The target is an acylphosphatase from Pyronemataceae.

Target sequence: MVSALKRIHFTAHGGIVQGVYFRVHTVKAAEQLQLTGWVRNLPSGTAVEGEAQGPEDRLKEFLKAVDKGPPGSHVVRLDQKAIPLKESEEGFRKVKSYEQPPV

Starting antibody Fv, with VH and VL each numbered sequentially: VH: EVKLEESGGGLVQPGGSMKLSCATSGFTFGFYAMDWVRQSPEKGLEWVAEIFVSPLVTATYYAESVKGRFTISRDDSKRRVYLQMNTLRAEDTGIYYCTGIQMARGYIEYWGQGTLVTVSA VL: DVVMTQTPLSLPVSLGNQASISCRSSQSLLDSANNNYLHWYLQKPGQSPKLLIYKASNRASGVPDRFSGSGSGTDFTLKISRVEAEDLGVYFCSQTLEHPFTFGSGTKLEIK

Predicted starting complex, target first:
Amino acid sequence: MVSALKRIHFTAHGGIVQGVYFRVHTVKAAEQLQLTGWVRNLPSGTAVEGEAQGPEDRLKEFLKAVDKGPPGSHVVRLDQKAIPLKESEEGFRKVKSYEQPPV
Amino acid sequence: EVKLEESGGGLVQPGGSMKLSCATSGFTFGFYAMDWVRQSPEKGLEWVAEIFVSPLVTATYYAESVKGRFTISRDDSKRRVYLQMNTLRAEDTGIYYCTGIQMARGYIEYWGQGTLVTVSA
Amino acid sequence: DVVMTQTPLSLPVSLGNQASISCRSSQSLLDSANNNYLHWYLQKPGQSPKLLIYKASNRASGVPDRFSGSGSGTDFTLKISRVEAEDLGVYFCSQTLEHPFTFGSGTKLEIK
Repeated sequence: MVSALKRIHFTAHGGIVQGVYFRVHTVKAAEQLQLTGWVRNLPSGTAVEGEAQGPEDRLKEFLKAVDKGPPGSHVVRLDQKAIPLKESEEGFRKVKSYEQPPV
Repeated sequence: EVKLEESGGGLVQPGGSMKLSCATSGFTFGFYAMDWVRQSPEKGLEWVAEIFVSPLVTATYYAESVKGRFTISRDDSKRRVYLQMNTLRAEDTGIYYCTGIQMARGYIEYWGQGTLVTVSA
Repeated sequence: DVVMTQTPLSLPVSLGNQASISCRSSQSLLDSANNNYLHWYLQKPGQSPKLLIYKASNRASGVPDRFSGSGSGTDFTLKISRVEAEDLGVYFCSQTLEHPFTFGSGTKLEIK
């Protein structure tokens, strides 16, 4: 069955979600599931946030991967909310902690 | 006791190939990103490549100077890391260290003793 | 790429005196309010580098308390309160906030 195209904003709250490896894990999971979007560390250091777009069933698998994280990470809460679709987005990328995320 | 032991270095002509190996023990291999760092008098310490594995993903990263020529790999069952180096150049000369980064912590925690690679006509 | 600049490149010091080494990055290494991905290594003659200080101010296991790290953002300092002969070698700073990981050029600590 073809899943509906959705876009979400997500926030993974640590425990332990710091450093470049959580973002790398997130990017690679999104790439394997052919999702578009972005991820960044929040400046507070207690969360990682991003946006992801694709079929709803792939987004669910993506969120499971984010919740699990790389070895040694610890996600204590994973928030999500639906947001409007974005047209003509390619790829999934890291955004620097103090950089404005793509619109 | 943590051990990282590099091997496979030596003398090679420009344009040649060489494969480095790193045997590891004394830490939980699956929790570590594994990196190669090289050292030369001209450039000091220079990060070369990294391989990181998690349950759903494998990621590799390369310094721009080696991209397309070098391939990092790992064998988790043998607790080994490899660096395949192709199309070698004089500027690749240096001591190559195998290093380990615990992914939850994010810094190089362990260094091997190094293996010398000399690229000379 | 994040450029790491160390000063001085050579630091002659009398035994028992304090030594201070500066490391500056071309962009902030701060990932969180108190979490700077700046690390210090010592390479003694004939040896590979070894970790001294991680995340700006935390001593690695077995490192004497005469070593201390400080700083945040782009400016960092390593201090050795009472230099001993075993402290001689080359000190490197390094960042692991972003790929490619980068190193400072080193500071050689030597007896005056």

Every structure and binding effect described here comes from computation, not measurement.

VH I101, in CDR-H3, rests against the target's Y21. Is the VH I101F variant predicted to bind better or worse than the parent, the best design so far? Far worse, so the parent stays. The variant has no reliable pose, but a rigid aromatic ring probably crowds a space that suits isoleucine.

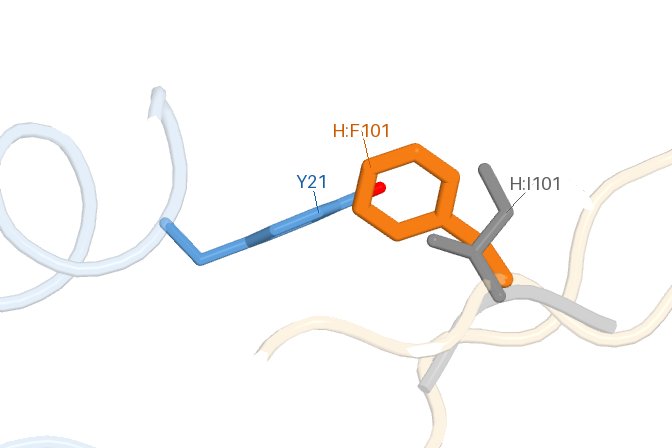
VH I101F is laid onto the parent's pose beside target Y21, with the old side chain gray, the new one orange and the target blue. The close-ups each come from a single predicted structure, whose polar contacts are dashed; the text follows the consensus of the predictions, so the two can differ.

Neither VH R105 nor VL N34 keeps a steady contact with the target. After VH R105K and VL N34D, is the binder expected to attach better? Yes, and this variant becomes the parent. The new residues make no steady contact either, so the contacts do not explain the gain, and neither substitution can be credited alone.

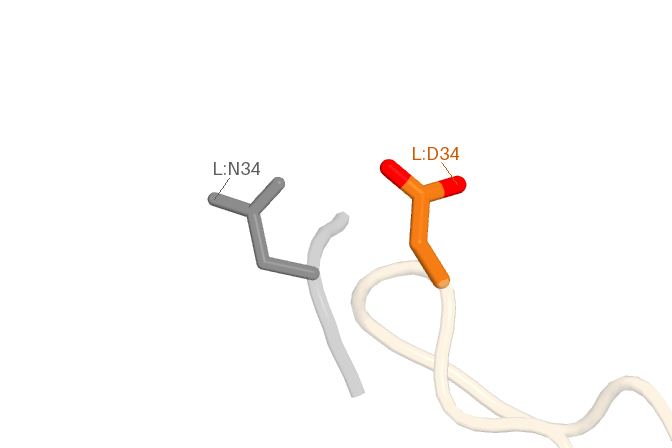
VL N34D is shown with no target residue near enough to draw.

VH F31 lies against the target's P71, and VH S54 hydrogen-bonds to the target's H25. Does predicted binding improve with VH F31H and VH S54N? No, it is far worse, and both are dropped. No trustworthy pose emerges. Asparagine may be too long to reproduce serine's hydrogen bond, though the histidine could also be responsible.

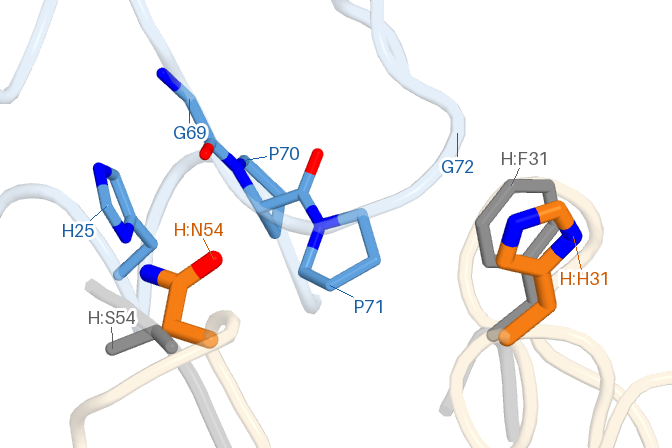
VH S54N and VH F31H are laid onto the parent's pose near target H25, P70 and P71.

The next trial changes the same two residues, along with VL S32, which touches the target's P43. With VH F31L, VH S54E and VL S32R, would the modelled grip loosen? Yes, greatly, and the parent is kept. The complex is too uncertain to read. Two small serines become long, charged residues that may not fit, but the three effects cannot be separated.

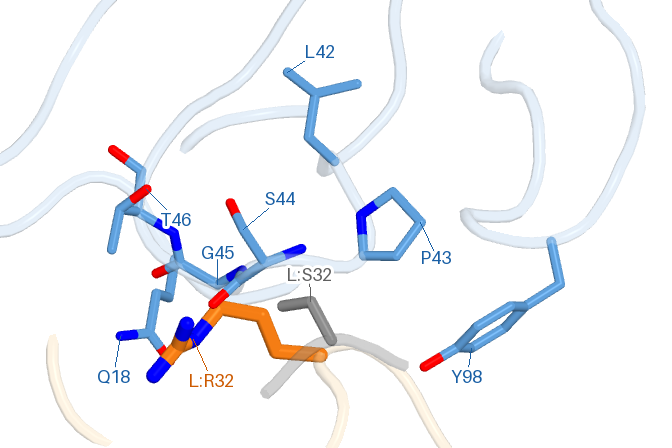
VL S32R is laid onto the parent's pose near target Q18, P43 and Y98.

VL T96 only grazes the target's V20, while VH S54 still bonds to the target's H25. In which direction do VH S54Q and VL T96A push predicted binding? Steeply downward, with no dependable pose, and neither is kept. Three larger replacements for VH S54 have now accompanied large losses. That suggests a need for a small polar residue, although none was tested alone.

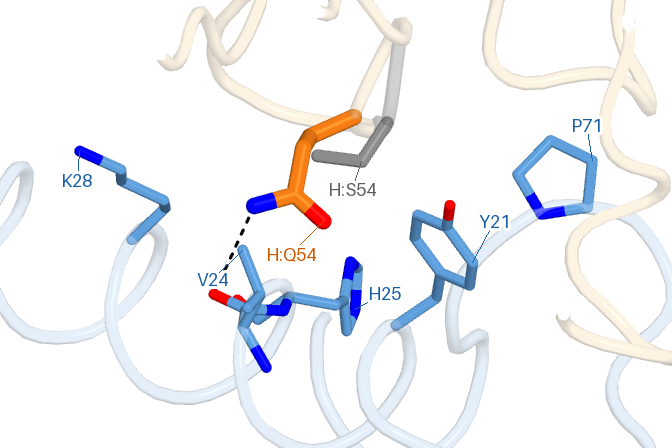
VH S54Q is shown near target Y21, H25 and K28.

In CDR-H2, VH V53 brushes the target's P71 and VH L56 sits against the target's helical A65. Is there any predicted benefit from VH V53R and VH L56F? No benefit and no harm, so the parent stands. The arginine remains marginal. The phenylalanine touches the target's A65 and K68 and makes a backbone hydrogen bond to its Q32, while VH F31 gains target G72. There seems to be room for a ring here, but the added contacts bring no net gain.

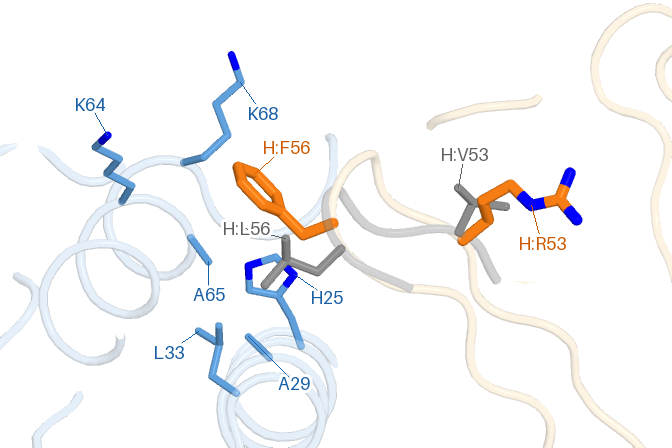
VH L56F and VH V53R are shown with target H25, A65 and K68.

VH I101 contacts the target's Y21, and VL L30 contacts the target's Y98. Should a variant with VH I101W and VL L30F bind better or worse? The prediction is far worse, and it is set aside without a credible pose. Since phenylalanine alone was costly at VH 101, crowding by the still larger tryptophan is a likely cause. The part played by VL L30F is unknown.

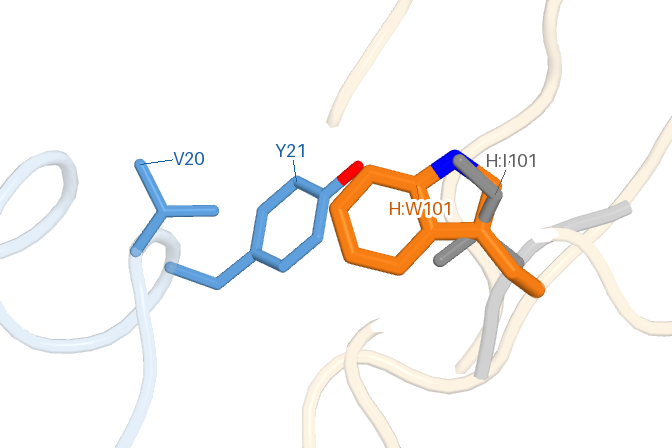
VH I101W is laid onto the parent's pose beside target V20 and Y21.

VH G106, in CDR-H3, lies just within reach of the target's Y21. After VH G106F, does the binder attach better in the model? No, much less well, and glycine stays. The binding mode becomes uncertain. The ring may find no room, or the loop may need a backbone shape that glycine adopts most easily.

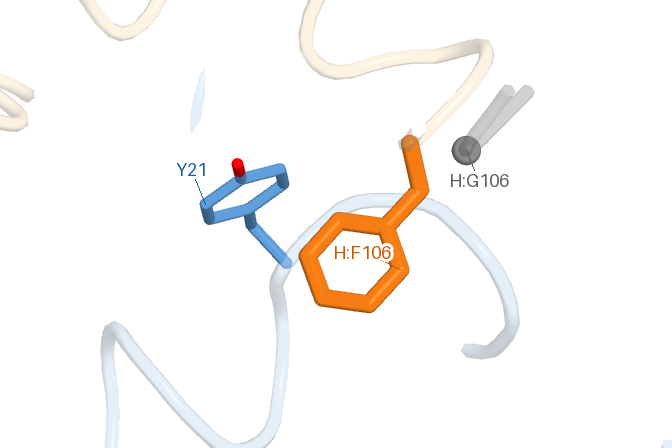
VH G106F is shown beside target Y21.

VH E50 both presses against the target's Y21 and hydrogen-bonds to it. Is binding predicted to be better with VH E50T? No, far worse, so glutamate is retained. No convincing complex forms. Glutamate is a good acceptor for a tyrosine hydroxyl, and threonine is probably too short to take its place.

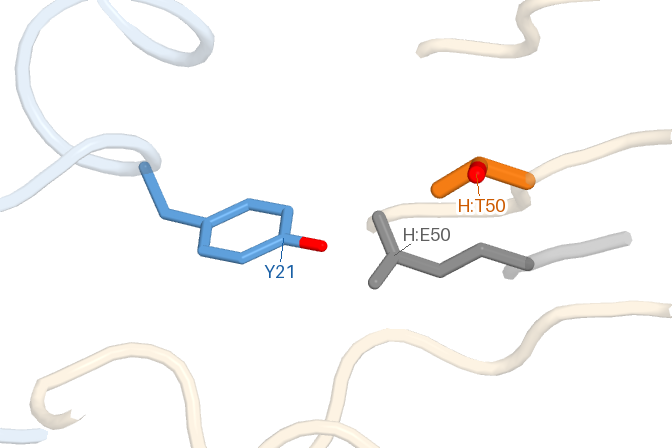
VH E50T is shown beside target Y21.

VH V53 has only a glancing contact with the target's P71, as does VL H99 with the target's V20 and V24. Would VH V53W and VL H99L weaken the predicted grip? Yes, severely, and both are discarded. The pose is unreliable, and such faint contacts do not explain the loss. Arginine was tolerated at VH 53 in another pairing, so the problem could be tryptophan's broad ring or the missing histidine.

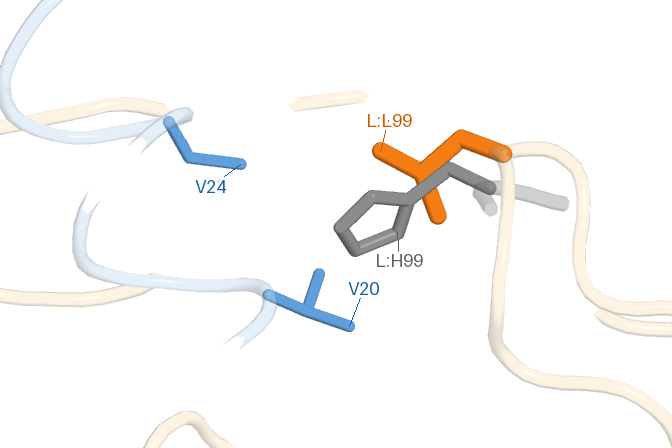
VL H99L is shown near target V20 and V24.

VH F52 nestles against the target's Y21 and V24, and VH L56 against the target's A65. Which way do VH F52E and VH L56N move computed binding? Far downward, leaving the parent in place. The model settles on no clear pose. Both substitutions put polar groups against largely nonpolar helix surfaces, where shedding water would probably cost more than it returns.

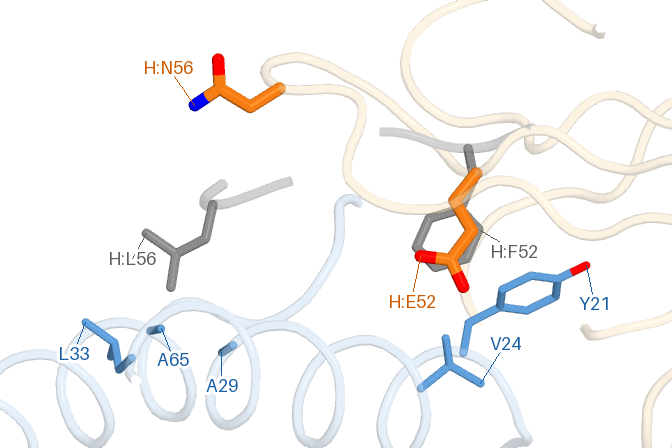
VH F52E and VH L56N are laid onto the parent's pose near target Y21, V24 and A65.

VL L97, in CDR-L3, skims the target's V20 and R23. Is any benefit expected from VL L97S? None, but no harm either, and leucine stays. The serine hydrogen-bonds to the target's K96, while VL Q27 loses its own bond to that lysine. One bond seems simply to replace another.

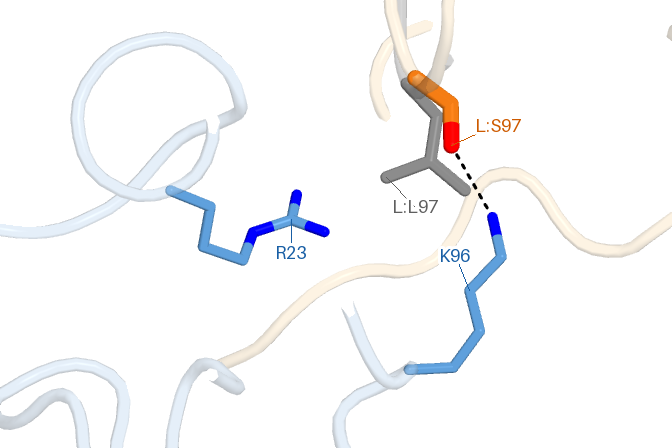
VL L97S is shown with target R23 and K96.

VH F31, in CDR-H1, leans on P71 in a target loop. Is VH F31N on its own predicted to bind better or worse than the parent? Far better, and it becomes the new parent. Asparagine keeps the proline contact, and contacts shift elsewhere. VH P55, L56 and V57 gain the target's G69, K64 and H25, respectively. VH V57 loses target K28, VL L30 loses target Y98, and VL D31 no longer rests on target N41.

A smaller, polar residue may let CDR-H2 settle more snugly against the target. Phenylalanine is evidently dispensable here, although the histidine and leucine tried earlier cannot be judged apart from their companion substitutions.

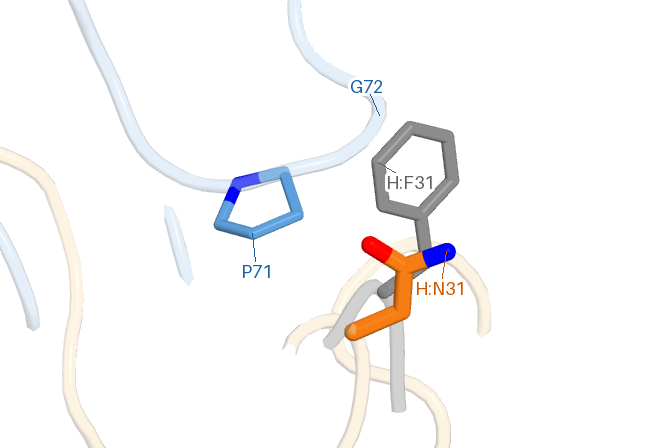
VH F31N is shown beside target P71 and G72.

VH M103, in CDR-H3, spans the target's Y21 and P71. After VH M103L, is the binder expected to attach better? No, less well, so methionine remains. Leucine touches both target residues, but VH N31 loses its contact with the proline. The branched side chain probably fits this shared space less comfortably than flexible methionine.

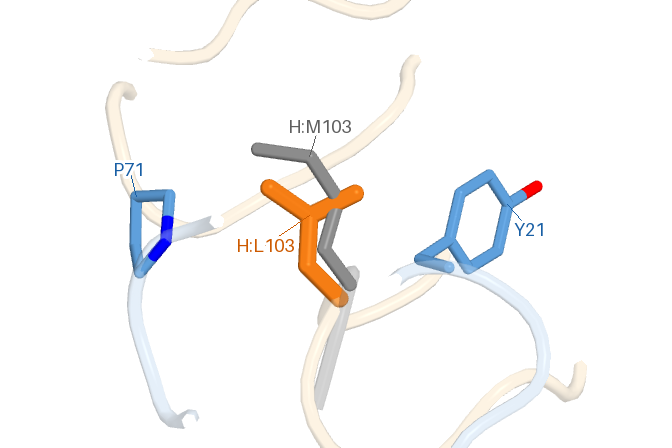
VH M103L is shown with target Y21 and P71.

Next door, VH A104 makes only light contact with the target's P71 and G72. Does VH A104G improve modelled binding? No, it makes it far worse and is not kept. No pose can be trusted, and the light contacts hardly account for so large an effect. Glycine may make CDR-H3 too flexible to hold its shape.

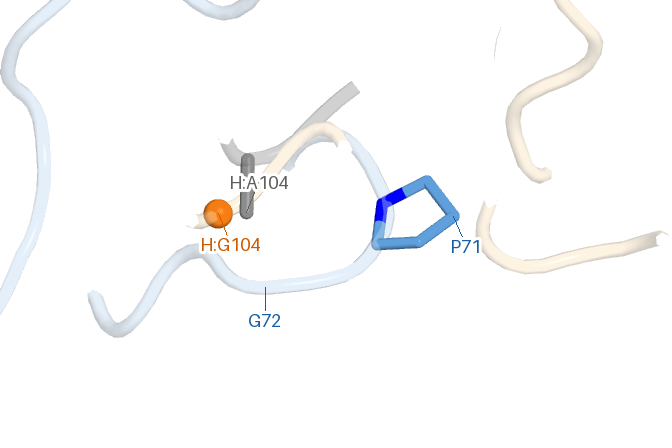
VH A104G is shown near target P71 and G72.

VH Q102 and VL N35 have no lasting target contact, and VL A33 just reaches the target's Q18. With VH Q102D, VL A33G and VL N35T, would the predicted grip loosen? No, it would tighten, and all three pass into the new parent. Contacts at these positions are unchanged and offer no explanation. Loop shape or overall charge may matter, but no single substitution can claim the gain.

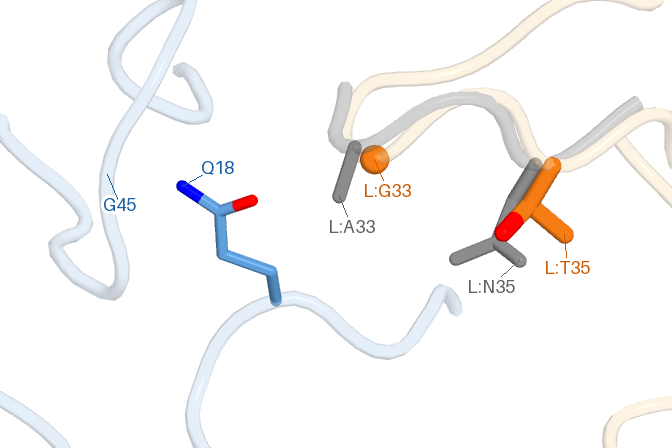
VL A33G and VL N35T are shown near target Q18 and G45.

In this parent, VL D31 of CDR-L1 forms a salt bridge with the target's R23. In which direction does VL D31Q push predicted binding? Sharply downward, so aspartate stays. Glutamine touches the target's Q18 and hydrogen-bonds to its N41, while VL S32 stops resting on that asparagine and VL L97 loses a backbone bond to target K94. The new neutral contacts apparently cannot make up for the lost charge pair.

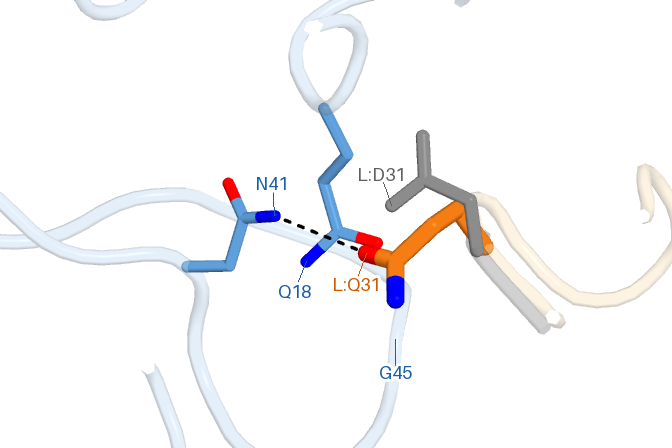
VL D31Q is shown near target Q18, N41 and G45, with the parent laid onto the variant's pose.

VL Y37 lies against the target's V20 and hydrogen-bonds to its backbone, while VL L97 makes a backbone bond to the target's K94. Is there any predicted benefit from VL Y37T and VL L97T? No, the pair is a liability and is dropped. VL T37 has no steady contact, and VL T97 only brushes target V20. VH gains contacts with the target's K28 and G72 but loses its hold on K64 and the VH L56 bond to Q32, and its contact with target H25 is rearranged. Losing tyrosine's reach is a plausible cause, especially as serine was tolerated at VL 97 in an earlier parent, but neither substitution is isolated.

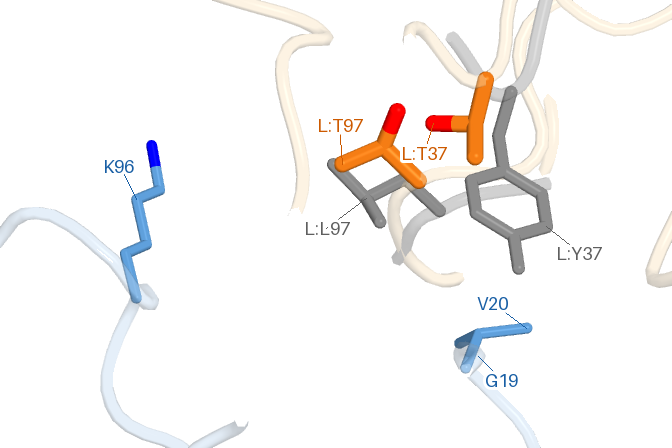
VL L97T and VL Y37T are shown near target G19, V20 and K96.

The best design overall carries VH F31N, Q102D and R105K with VL A33G, N34D and N35T. It has a confidently modelled interface and is predicted to bind far better than the start.

Final sequence: VH: EVKLEESGGGLVQPGGSMKLSCATSGFTFGNYAMDWVRQSPEKGLEWVAEIFVSPLVTATYYAESVKGRFTISRDDSKRRVYLQMNTLRAEDTGIYYCTGIDMAKGYIEYWGQGTLVTVSA VL: DVVMTQTPLSLPVSLGNQASISCRSSQSLLDSGDTNYLHWYLQKPGQSPKLLIYKASNRASGVPDRFSGSGSGTDFTLKISRVEAEDLGVYFCSQTLEHPFTFGSGTKLEIK

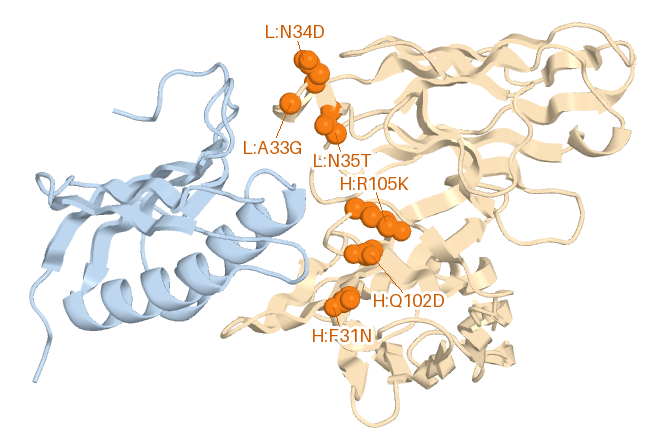
The final complex shows the target in pale blue, the binder in pale orange and the changed side chains as orange spheres.

The predictions favor a close fit around the target's Y21, with glutamate at VH 50 for the hydrogen bond, isoleucine at VH 101 and methionine at VH 103. Beside the target's P71, they prefer asparagine to phenylalanine at VH 31. Along the target's helices, the evidence comes from combined substitutions and points to an aromatic ring at VH 52, a small serine at VH 54 for target H25, and a hydrophobic residue at VH 56. On the VL side, the favored design sets acidic D31 and E98 against the target's R23 and K94, and uses VL Y37 to reach target V20.

The predictions argue against aromatic bulk at VH 101 or 106, glycine at VH 104, and giving up the acids at VH 50 or VL 31. They also suggest that an added contact need not help, and that loop residues with little or no contact can still matter.